A nanobody against a Bacillus cereus group DNA methylase

An aspartate sits on one of the target's helices with an isoleucine and a lysine a turn away, putting two opposite charges and a greasy side chain in one small patch. The target is a C-5 cytosine-specific DNA methylase family protein from the Bacillus cereus group, possibly a single domain of it, and the binder is a 121-residue nanobody. All structures and binding effects here are computed estimates that would still need testing at the bench.

Target sequence: MYGINSLSKQQIESLREYMIIFENVEGLKNLKNKESLQEILYRFEKFLYQNEFILNFDYISWGKTEKVDRYIKNENVVKEANLITIKKLLTYHLRMNRFYEGYLCDVIYIGHMSCIIRRLMKIAKDTLNNN

Starting nanobody: QVQLVESGGGLVQAGGSLRLSCAASGFTISVWRMEWYRQAPGKEREGERVATIVGHGTRYADSVKGRFTISRDNAKNTVYLQMNSLKPEDTAVYYCNVRYILSPLEGIEYWGQGTQVTVSA

Modelled complex:
Amino acid sequence: MYGINSLSKQQIESLREYMIIFENVEGLKNLKNKESLQEILYRFEKFLYQNEFILNFDYISWGKTEKVDRYIKNENVVKEANLITIKKLLTYHLRMNRFYEGYLCDVIYIGHMSCIIRRLMKIAKDTLNNN
Amino acid sequence: QVQLVESGGGLVQAGGSLRLSCAASGFTISVWRMEWYRQAPGKEREGERVATIVGHGTRYADSVKGRFTISRDNAKNTVYLQMNSLKPEDTAVYYCNVRYILSPLEGIEYWGQGTQVTVSA
Repeated sequence: MYGINSLSKQQIESLREYMIIFENVEGLKNLKNKESLQEILYRFEKFLYQNEFILNFDYISWGKTEKVDRYIKNENVVKEANLITIKKLLTYHLRMNRFYEGYLCDVIYIGHMSCIIRRLMKIAKDTLNNN
Repeated sequence: QVQLVESGGGLVQAGGSLRLSCAASGFTISVWRMEWYRQAPGKEREGERVATIVGHGTRYADSVKGRFTISRDNAKNTVYLQMNSLKPEDTAVYYCNVRYILSPLEGIEYWGQGTQVTVSA
């Protein structure tokens, strides 16, 4: 049993809302300015910290050893990742945004963030069904 | 081997249009940050990023927004810059740049050799 049993139905719905937003970010760009996207990302970051999706570990070393590249290039690898790996990916991407302006937006634009969120929701739903 | 080949430059009168192409070989462009830069005459150290495409996202410099469009054809592994309503200020050598997005600290980067765009009054 995974340690994800603390996610509420409301938290899962919040994840779904972020996934939809990130899958449609180009449409939002036409309707909203760049400050609106920054507000969304600020709230998303707070949501991740509040729900313990962000870990304290050596993310730089992990990124090199695990070759985060393979998650970016192959969504099937993400679809099979366990909860701890998903949390490490989220942490890695949030931390890397400190070194490169626009990094997190790029992760969203290539569809990788939505893939991560979809996997997290699957894990959460599977945990609820087994309970 | 990675190779970038720009084409489509030339001489055009103000108000005209040009379409630049950047054909990529040796990699698949889907997860790379692809950009157009320009270097105006006499400003060799002040290259300007004019357009970026990464995944489904695009960005433009304010100086070209509404006039230039960056696009991608995955089947041809090619990025385009459609330049409309050209002004003399757009005169520059235009360079295609690609950068792998995953490793910002250790970024792998390639440049084309450039194509000249000249806009006459």

Numbering runs sequentially along each chain, with no antibody scheme. The patch is the target's Asp69, Ile72 and Lys73, and the nanobody meets it with CDR1 and CDR3. Nearby, its Arg33 forms a salt bridge with target Asp106, while CDR2 lies against target Tyr109 and reaches Glu26 and Lys29. Each mutant is compared with the parent, meaning the best design up to that point.

The first mutant changes Ile101 to Leu in the binder's CDR3, where the isoleucine packs against target Ile110. Against the parent, it likely loses on binding. The model finds no dependable placement for it, so there are no new contacts to read. The two side chains are equally large and similarly greasy, which suggests that the position of the branch matters.

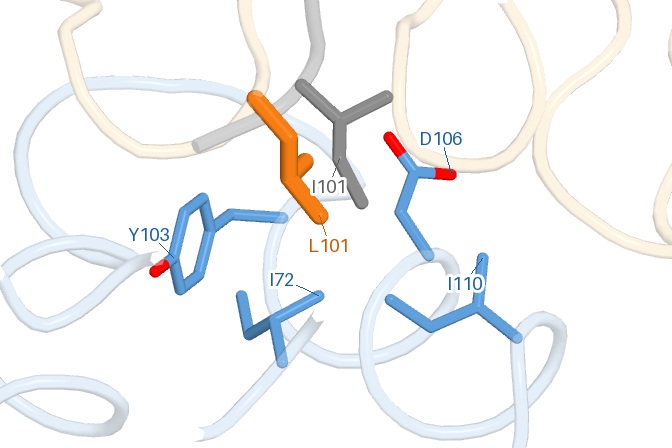
Ile101 to Leu near target Ile72, Tyr103, Asp106 and Ile110, with the old side chain gray, the new one orange and the target's residues blue. Only one of the repeated predictions is pictured each time, with dashes for its possible hydrogen bonds; the text follows the consensus of the predictions, so the two can differ.

Farther along CDR3, Leu105 to Tyr replaces a side chain that only grazes target Met96. Checked in silico, it looks like a downgrade, and the docking becomes uncertain. A long, rigid ring may be hard to accommodate where a leucine fits.

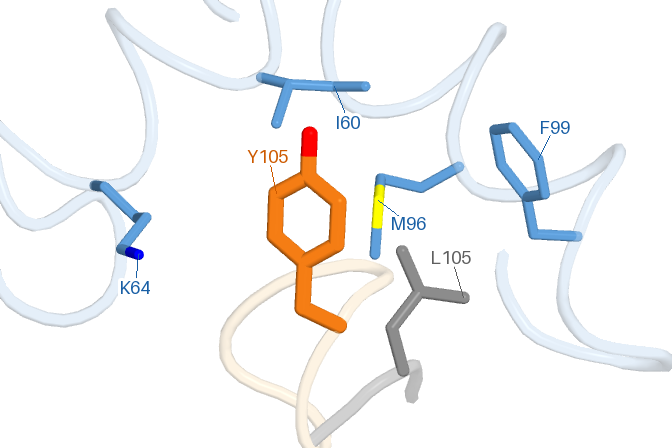
Leu105 to Tyr, with target Ile60, Lys64, Met96 and Phe99.

Ile101 to Thr returns to the binder residue resting on target Ile110. From what the model says, this likely diminishes binding, again without a reliable complex. Threonine keeps the branch next to the backbone but is shorter and more polar. Taken with the leucine, it suggests that the position needs both the shape and the hydrophobic reach of isoleucine.

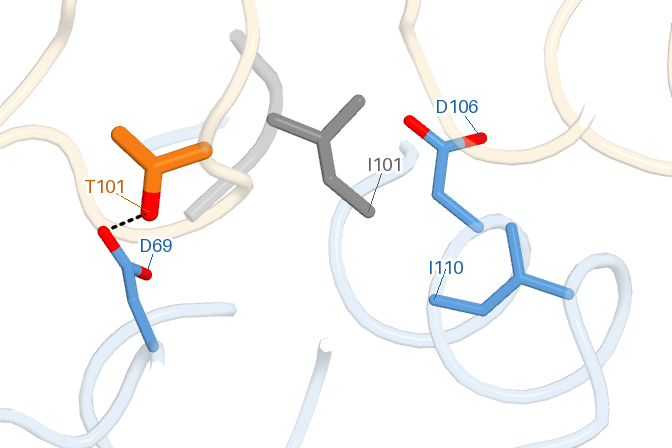
Ile101 to Thr, with target Asp69, Asp106 and Ile110.

The binder's Tyr100, also in CDR3, hydrogen bonds to target Asp69 and lies against both Asp69 and Lys73. Changing Tyr100 to Arg likely loses to the parent on binding, and no convincing arrangement emerges. Arginine could in principle pair with the aspartate, but it may also bring a long, positive side chain too near the lysine.

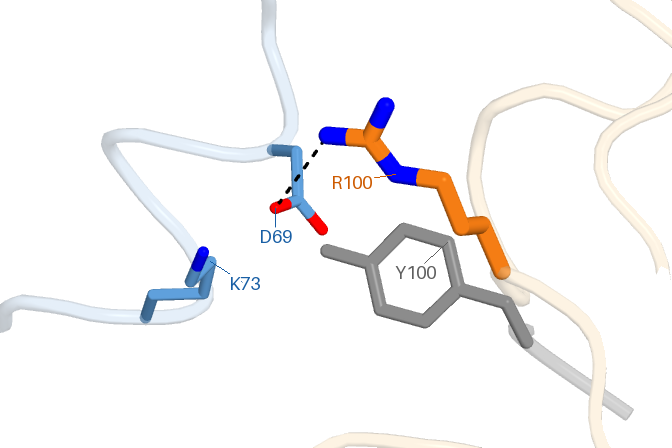
Tyr100 to Arg, with target Asp69 and Lys73.

In CDR1, Val31 to Thr swaps a methyl for a hydroxyl on a binder residue that touches target Ile72. In silico it looks like a wash, and the parent stays. The threonine makes no lasting contact, and binder Tyr100 stops packing on Asp69, while binder Leu102 picks up target Lys73 and Leu105 picks up Ile60. Either these shifts cancel or the valine contributes little.

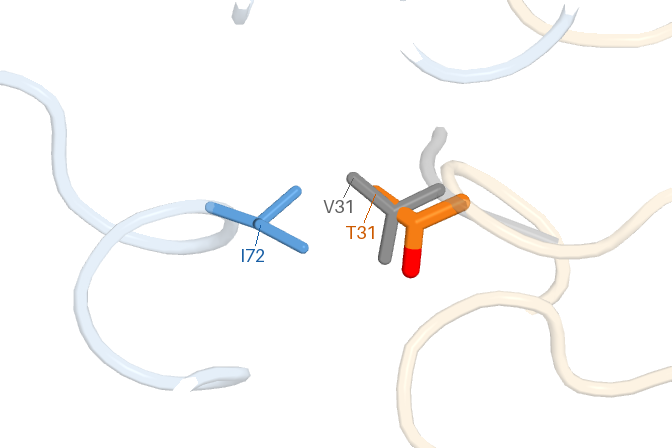
Val31 to Thr, with target Ile72.

Tyr100 to His puts a smaller ring where the binder's tyrosine meets target Asp69 and Lys73. The model suggests that this weakens binding, and it cannot place the mutant with confidence. Evidently a ring that can hydrogen bond is not enough, though without contacts the cause stays open.

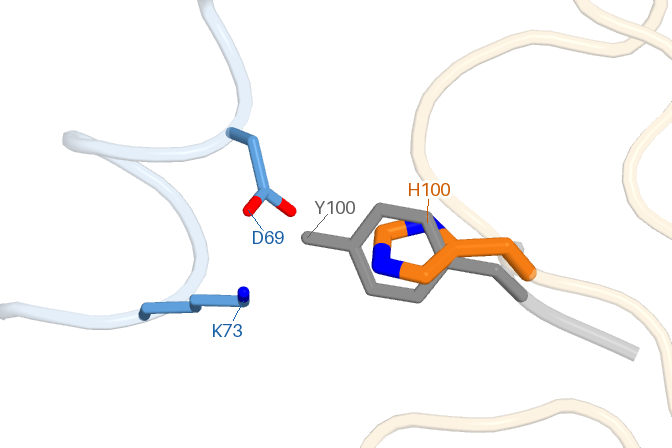
Tyr100 to His, with target Asp69 and Lys73.

Tyr100 to Ser removes the binder's ring altogether from beside target Asp69 and Lys73. Against the parent, this likely wins on binding, and it becomes the new parent. The serine gives up the tyrosine's contacts and merely brushes the target's own Tyr100. Elsewhere, binder Arg33 gains a hydrogen bond to the backbone of target Glu101, Leu102 reaches Lys73 and Leu105 reaches Ile60, although Val31 slips off Ile72. My inference is that a small residue lets the loops settle better, which is worth more than the lost contacts.

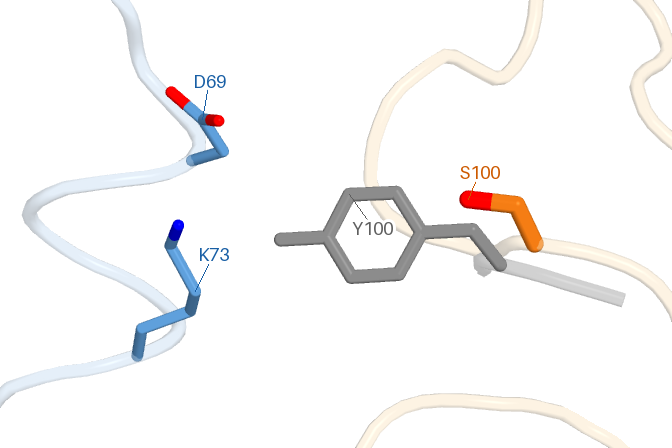
Tyr100 to Ser, with target Asp69 and Lys73.

The binder's Leu105 now nestles against target Ile60, Met96 and Phe99, and the next replacement is Leu105 to Asn. Checked in silico, it looks like a large downgrade, with no trustworthy docking. Asparagine is close to leucine in size, so polarity is the likely trouble: an amide would shed its water and find no good hydrogen-bond partner among those three side chains.

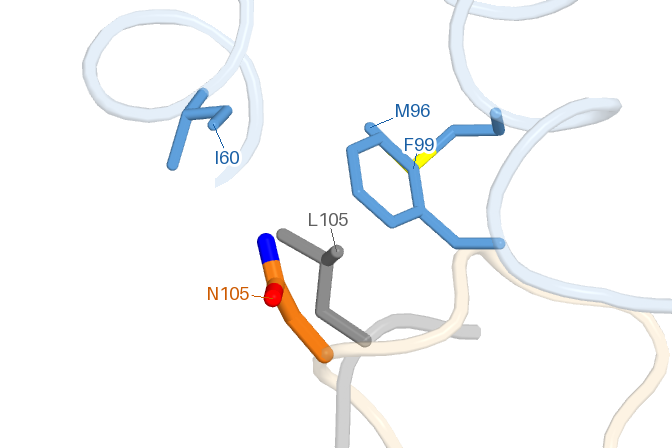
Leu105 to Asn laid onto the parent's pose, with target Ile60, Met96 and Phe99.

Leu105 to Phe offers the same target trio, Ile60, Met96 and Phe99, a larger hydrophobic group. From what the model says, it likely diminishes binding sharply, and the complex is again poorly defined. Since tyrosine also fares badly here, the patch seems to select for shape as well as greasiness, favoring a branched aliphatic chain over a flat ring.

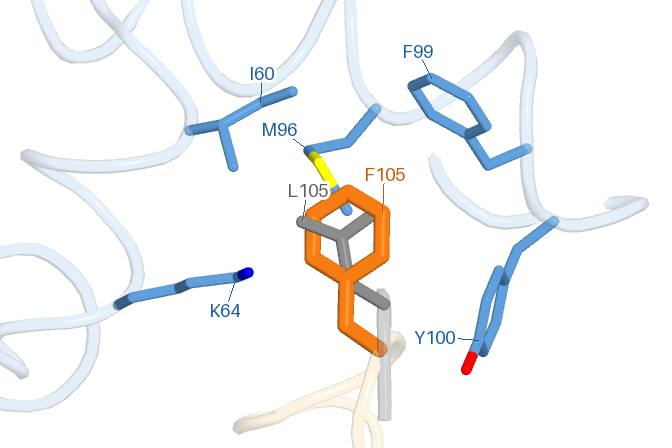
Leu105 to Phe, with target Ile60, Lys64, Met96, Phe99 and Tyr100.

Ser103 to Arg lengthens a binder CDR3 residue that has no consistent contact with the target. Set against the parent, it likely comes out ahead on binding, and it is carried forward alongside Ser100. The arginine lies along target Asp69 and forms a salt bridge with it. That probably explains the gain, since it engages the carboxylate from a position with no contact to sacrifice.

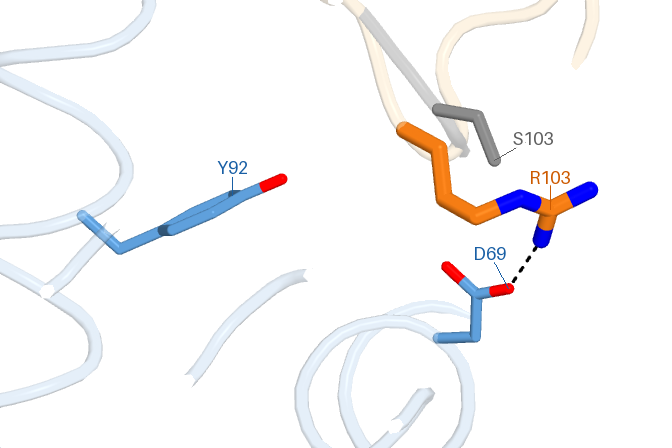
Ser103 to Arg, with target Asp69 and Tyr92.

Over in CDR2, the binder's Val54 packs against target Asp106 and Tyr109. Val54 to His looks, in silico, like a severe downgrade, and the model no longer settles on a binding mode. A compact valine may fit closely against this helix in a space that cannot take a larger, polar ring.

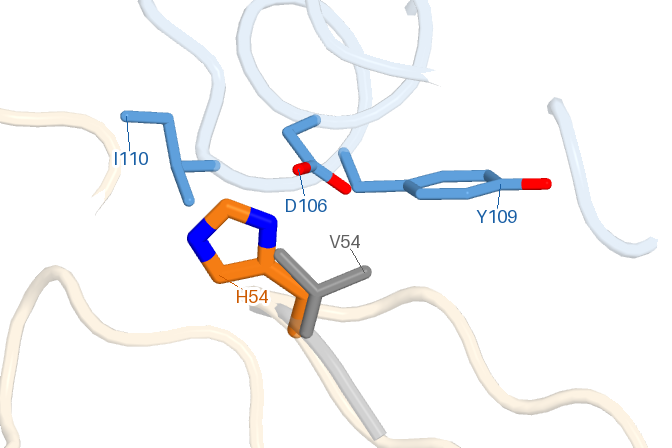
Val54 to His, with target Asp106, Tyr109 and Ile110.

Val31 to Phe enlarges the binder's CDR1 residue, which by now only skims target Ile72. The model indicates that this likely enhances binding, and the phenylalanine joins the parent. Its ring packs on both Ile72 and Lys73, presumably using the hydrocarbon stem of the lysine. That fits the earlier tie with threonine: both short side chains seem to gain little from a surface that a ring can cover.

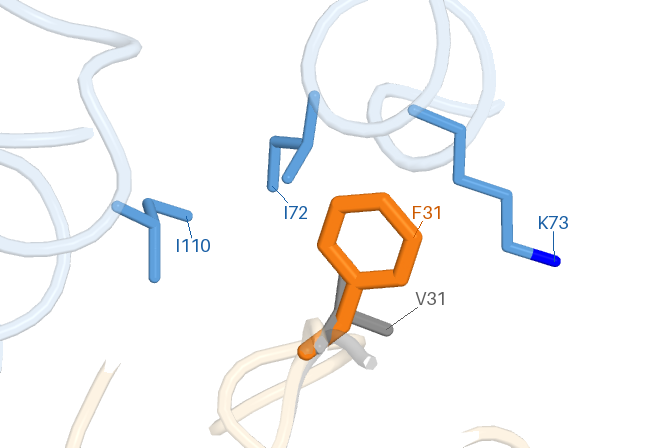
Val31 to Phe, with target Ile72, Lys73 and Ile110.

Ser100 to Arg tries arginine again in this changed setting, replacing a binder serine that just brushes target Tyr100. Against the parent, it likely loses heavily on binding. The arginine does form a salt bridge with target Asp69, but it also sits close to the like charge of Lys73. Binder Leu102 leaves Asp69 for target Tyr103, Val107 and a backbone hydrogen bond with Tyr100. Binder Arg33 loses its bond to Glu101, and Leu105 loses Ile60. Repulsion and a displaced loop together seem to outweigh the new ion pair.

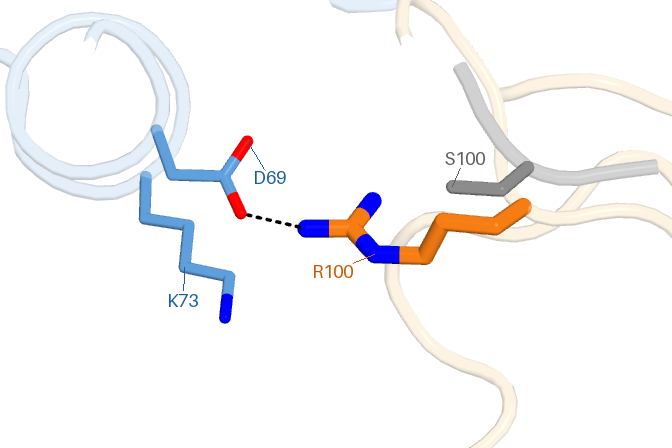
Ser100 to Arg, with target Asp69 and Lys73.

Gly55 to Phe adds a side chain in CDR2, where the binder's glycine makes only glancing contact with target Tyr109 and Ile110. Checked in silico, it looks like a downgrade. The ring packs on Ile110 and binder Leu102 touches Lys73, but binder Thr58 loses its backbone hydrogen bond to target Glu26. The loop may need glycine's flexibility or small size to keep that bond in place.

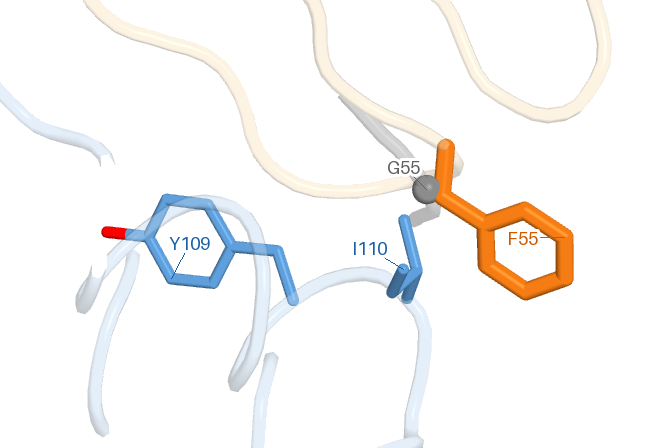
Gly55 to Phe, with target Tyr109 and Ile110.

Ser30 to Thr adds a methyl to a binder CDR1 residue that makes no regular contact. From what the model says, it likely has no effect on binding, so the serine stays. The threonine does not engage the target either, as one would expect for a conservative change off the contact surface.

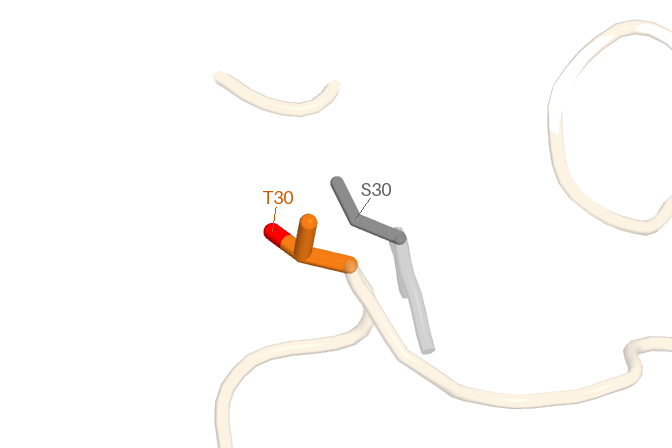
Ser30 to Thr, with no target residue near enough to draw.

Back in CDR3, the binder's Leu102 rests on target Asp69 and Ile72. Leu102 to Asn likely falls far behind the parent on binding, and it yields no credible placement. An amide might suit the aspartate, but it is a poor partner for the isoleucine, and I suspect the hydrophobic contact counts for more.

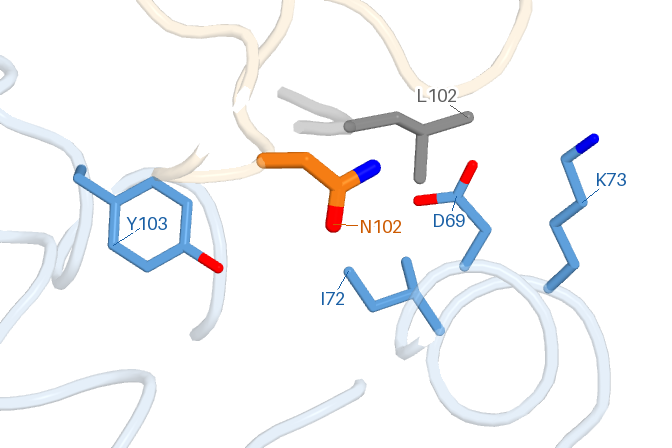
Leu102 to Asn laid onto the parent's pose, with target Asp69, Ile72, Lys73 and Tyr103.

Leu102 to His sets a polar ring at the same spot against target Asp69 and Ile72. In silico it looks like a major downgrade. The histidine keeps both contacts and adds Lys73, and binder Pro104 gains packing on target Tyr92 and a backbone hydrogen bond with target Tyr100. Binder Arg103, however, no longer packs on Asp69. These contacts do not readily explain so large a drop, but both polar replacements point to a need for a hydrophobic side chain.

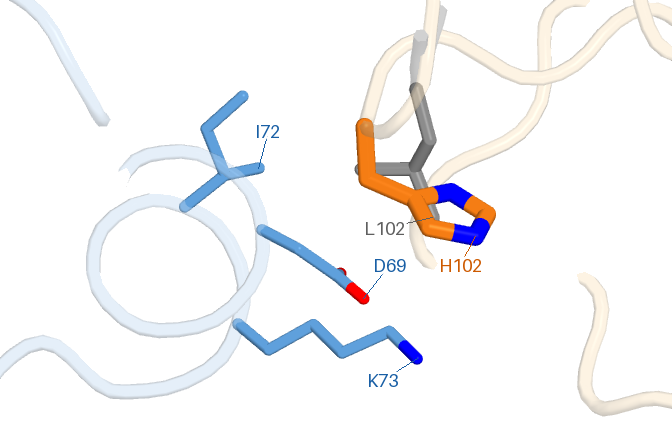
Leu102 to His, with target Asp69, Ile72 and Lys73.

Ser100 to Leu puts an uncharged, greasy group where the binder's serine lightly touches target Tyr100. The model suggests that this diminishes binding. The leucine touches that tyrosine just as lightly, and binder Leu102 gains Lys73, so the contacts show no obvious cause. Still, every larger residue tried here is predicted to bind less well than serine, which suggests that the loop prefers little bulk.

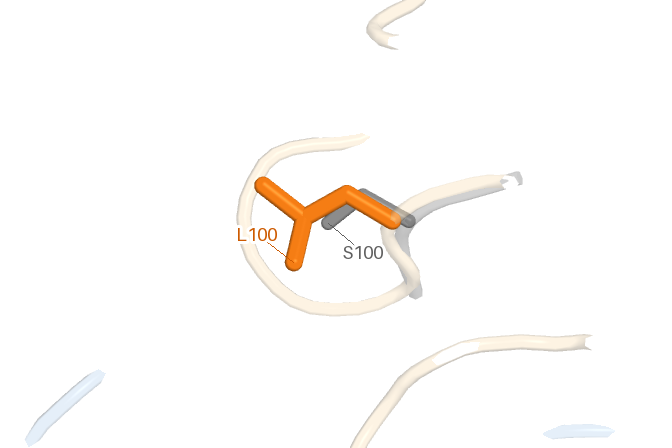
Ser100 to Leu, with no target residue near enough to draw.

The best design overall therefore carries Val31 to Phe, Tyr100 to Ser and Ser103 to Arg. It is predicted to bind far better than the starting nanobody, and its interface is modelled with confidence.

Final nanobody: QVQLVESGGGLVQAGGSLRLSCAASGFTISFWRMEWYRQAPGKEREGERVATIVGHGTRYADSVKGRFTISRDNAKNTVYLQMNSLKPEDTAVYYCNVRSILRPLEGIEYWGQGTQVTVSA

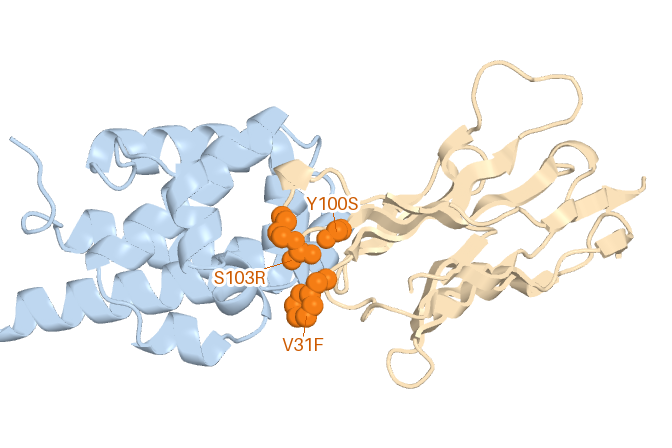
The whole final complex, with the target pale blue, the binder pale orange and the side chains that differ from the start as orange spheres.

The predictions favor a binder that fits CDR3 closely to the target's hydrophobic surfaces, with Ile101 on target Asp106 and Ile110, Leu102 on Asp69 and Ile72, and Leu105 on Ile60, Met96 and Phe99. Between them, binder Pro104, which is never varied, rests on target Met96, Tyr100 and Tyr103. At the aspartate patch, they favor an aromatic ring at binder position 31 to cover Ile72 and Lys73, an arginine at 103 to pair with Asp69, and a small serine at 100. In CDR2 they favor a compact Val54 against target Asp106 and Tyr109, followed by glycine at 55. Binder Arg33 and Thr58, also untested, supply polar links, the first to target Asp106 and the Glu101 backbone, the second to Glu26 and Lys29.

On these predictions, the things to avoid in the binder are polar side chains at 101, 102 and 105, rings at 54, 55 and 105, and even the modest reshaping of Ile101 to Leu. Bulk at position 100 is also disfavored, especially an arginine that reaches target Asp69 only by coming close to Lys73.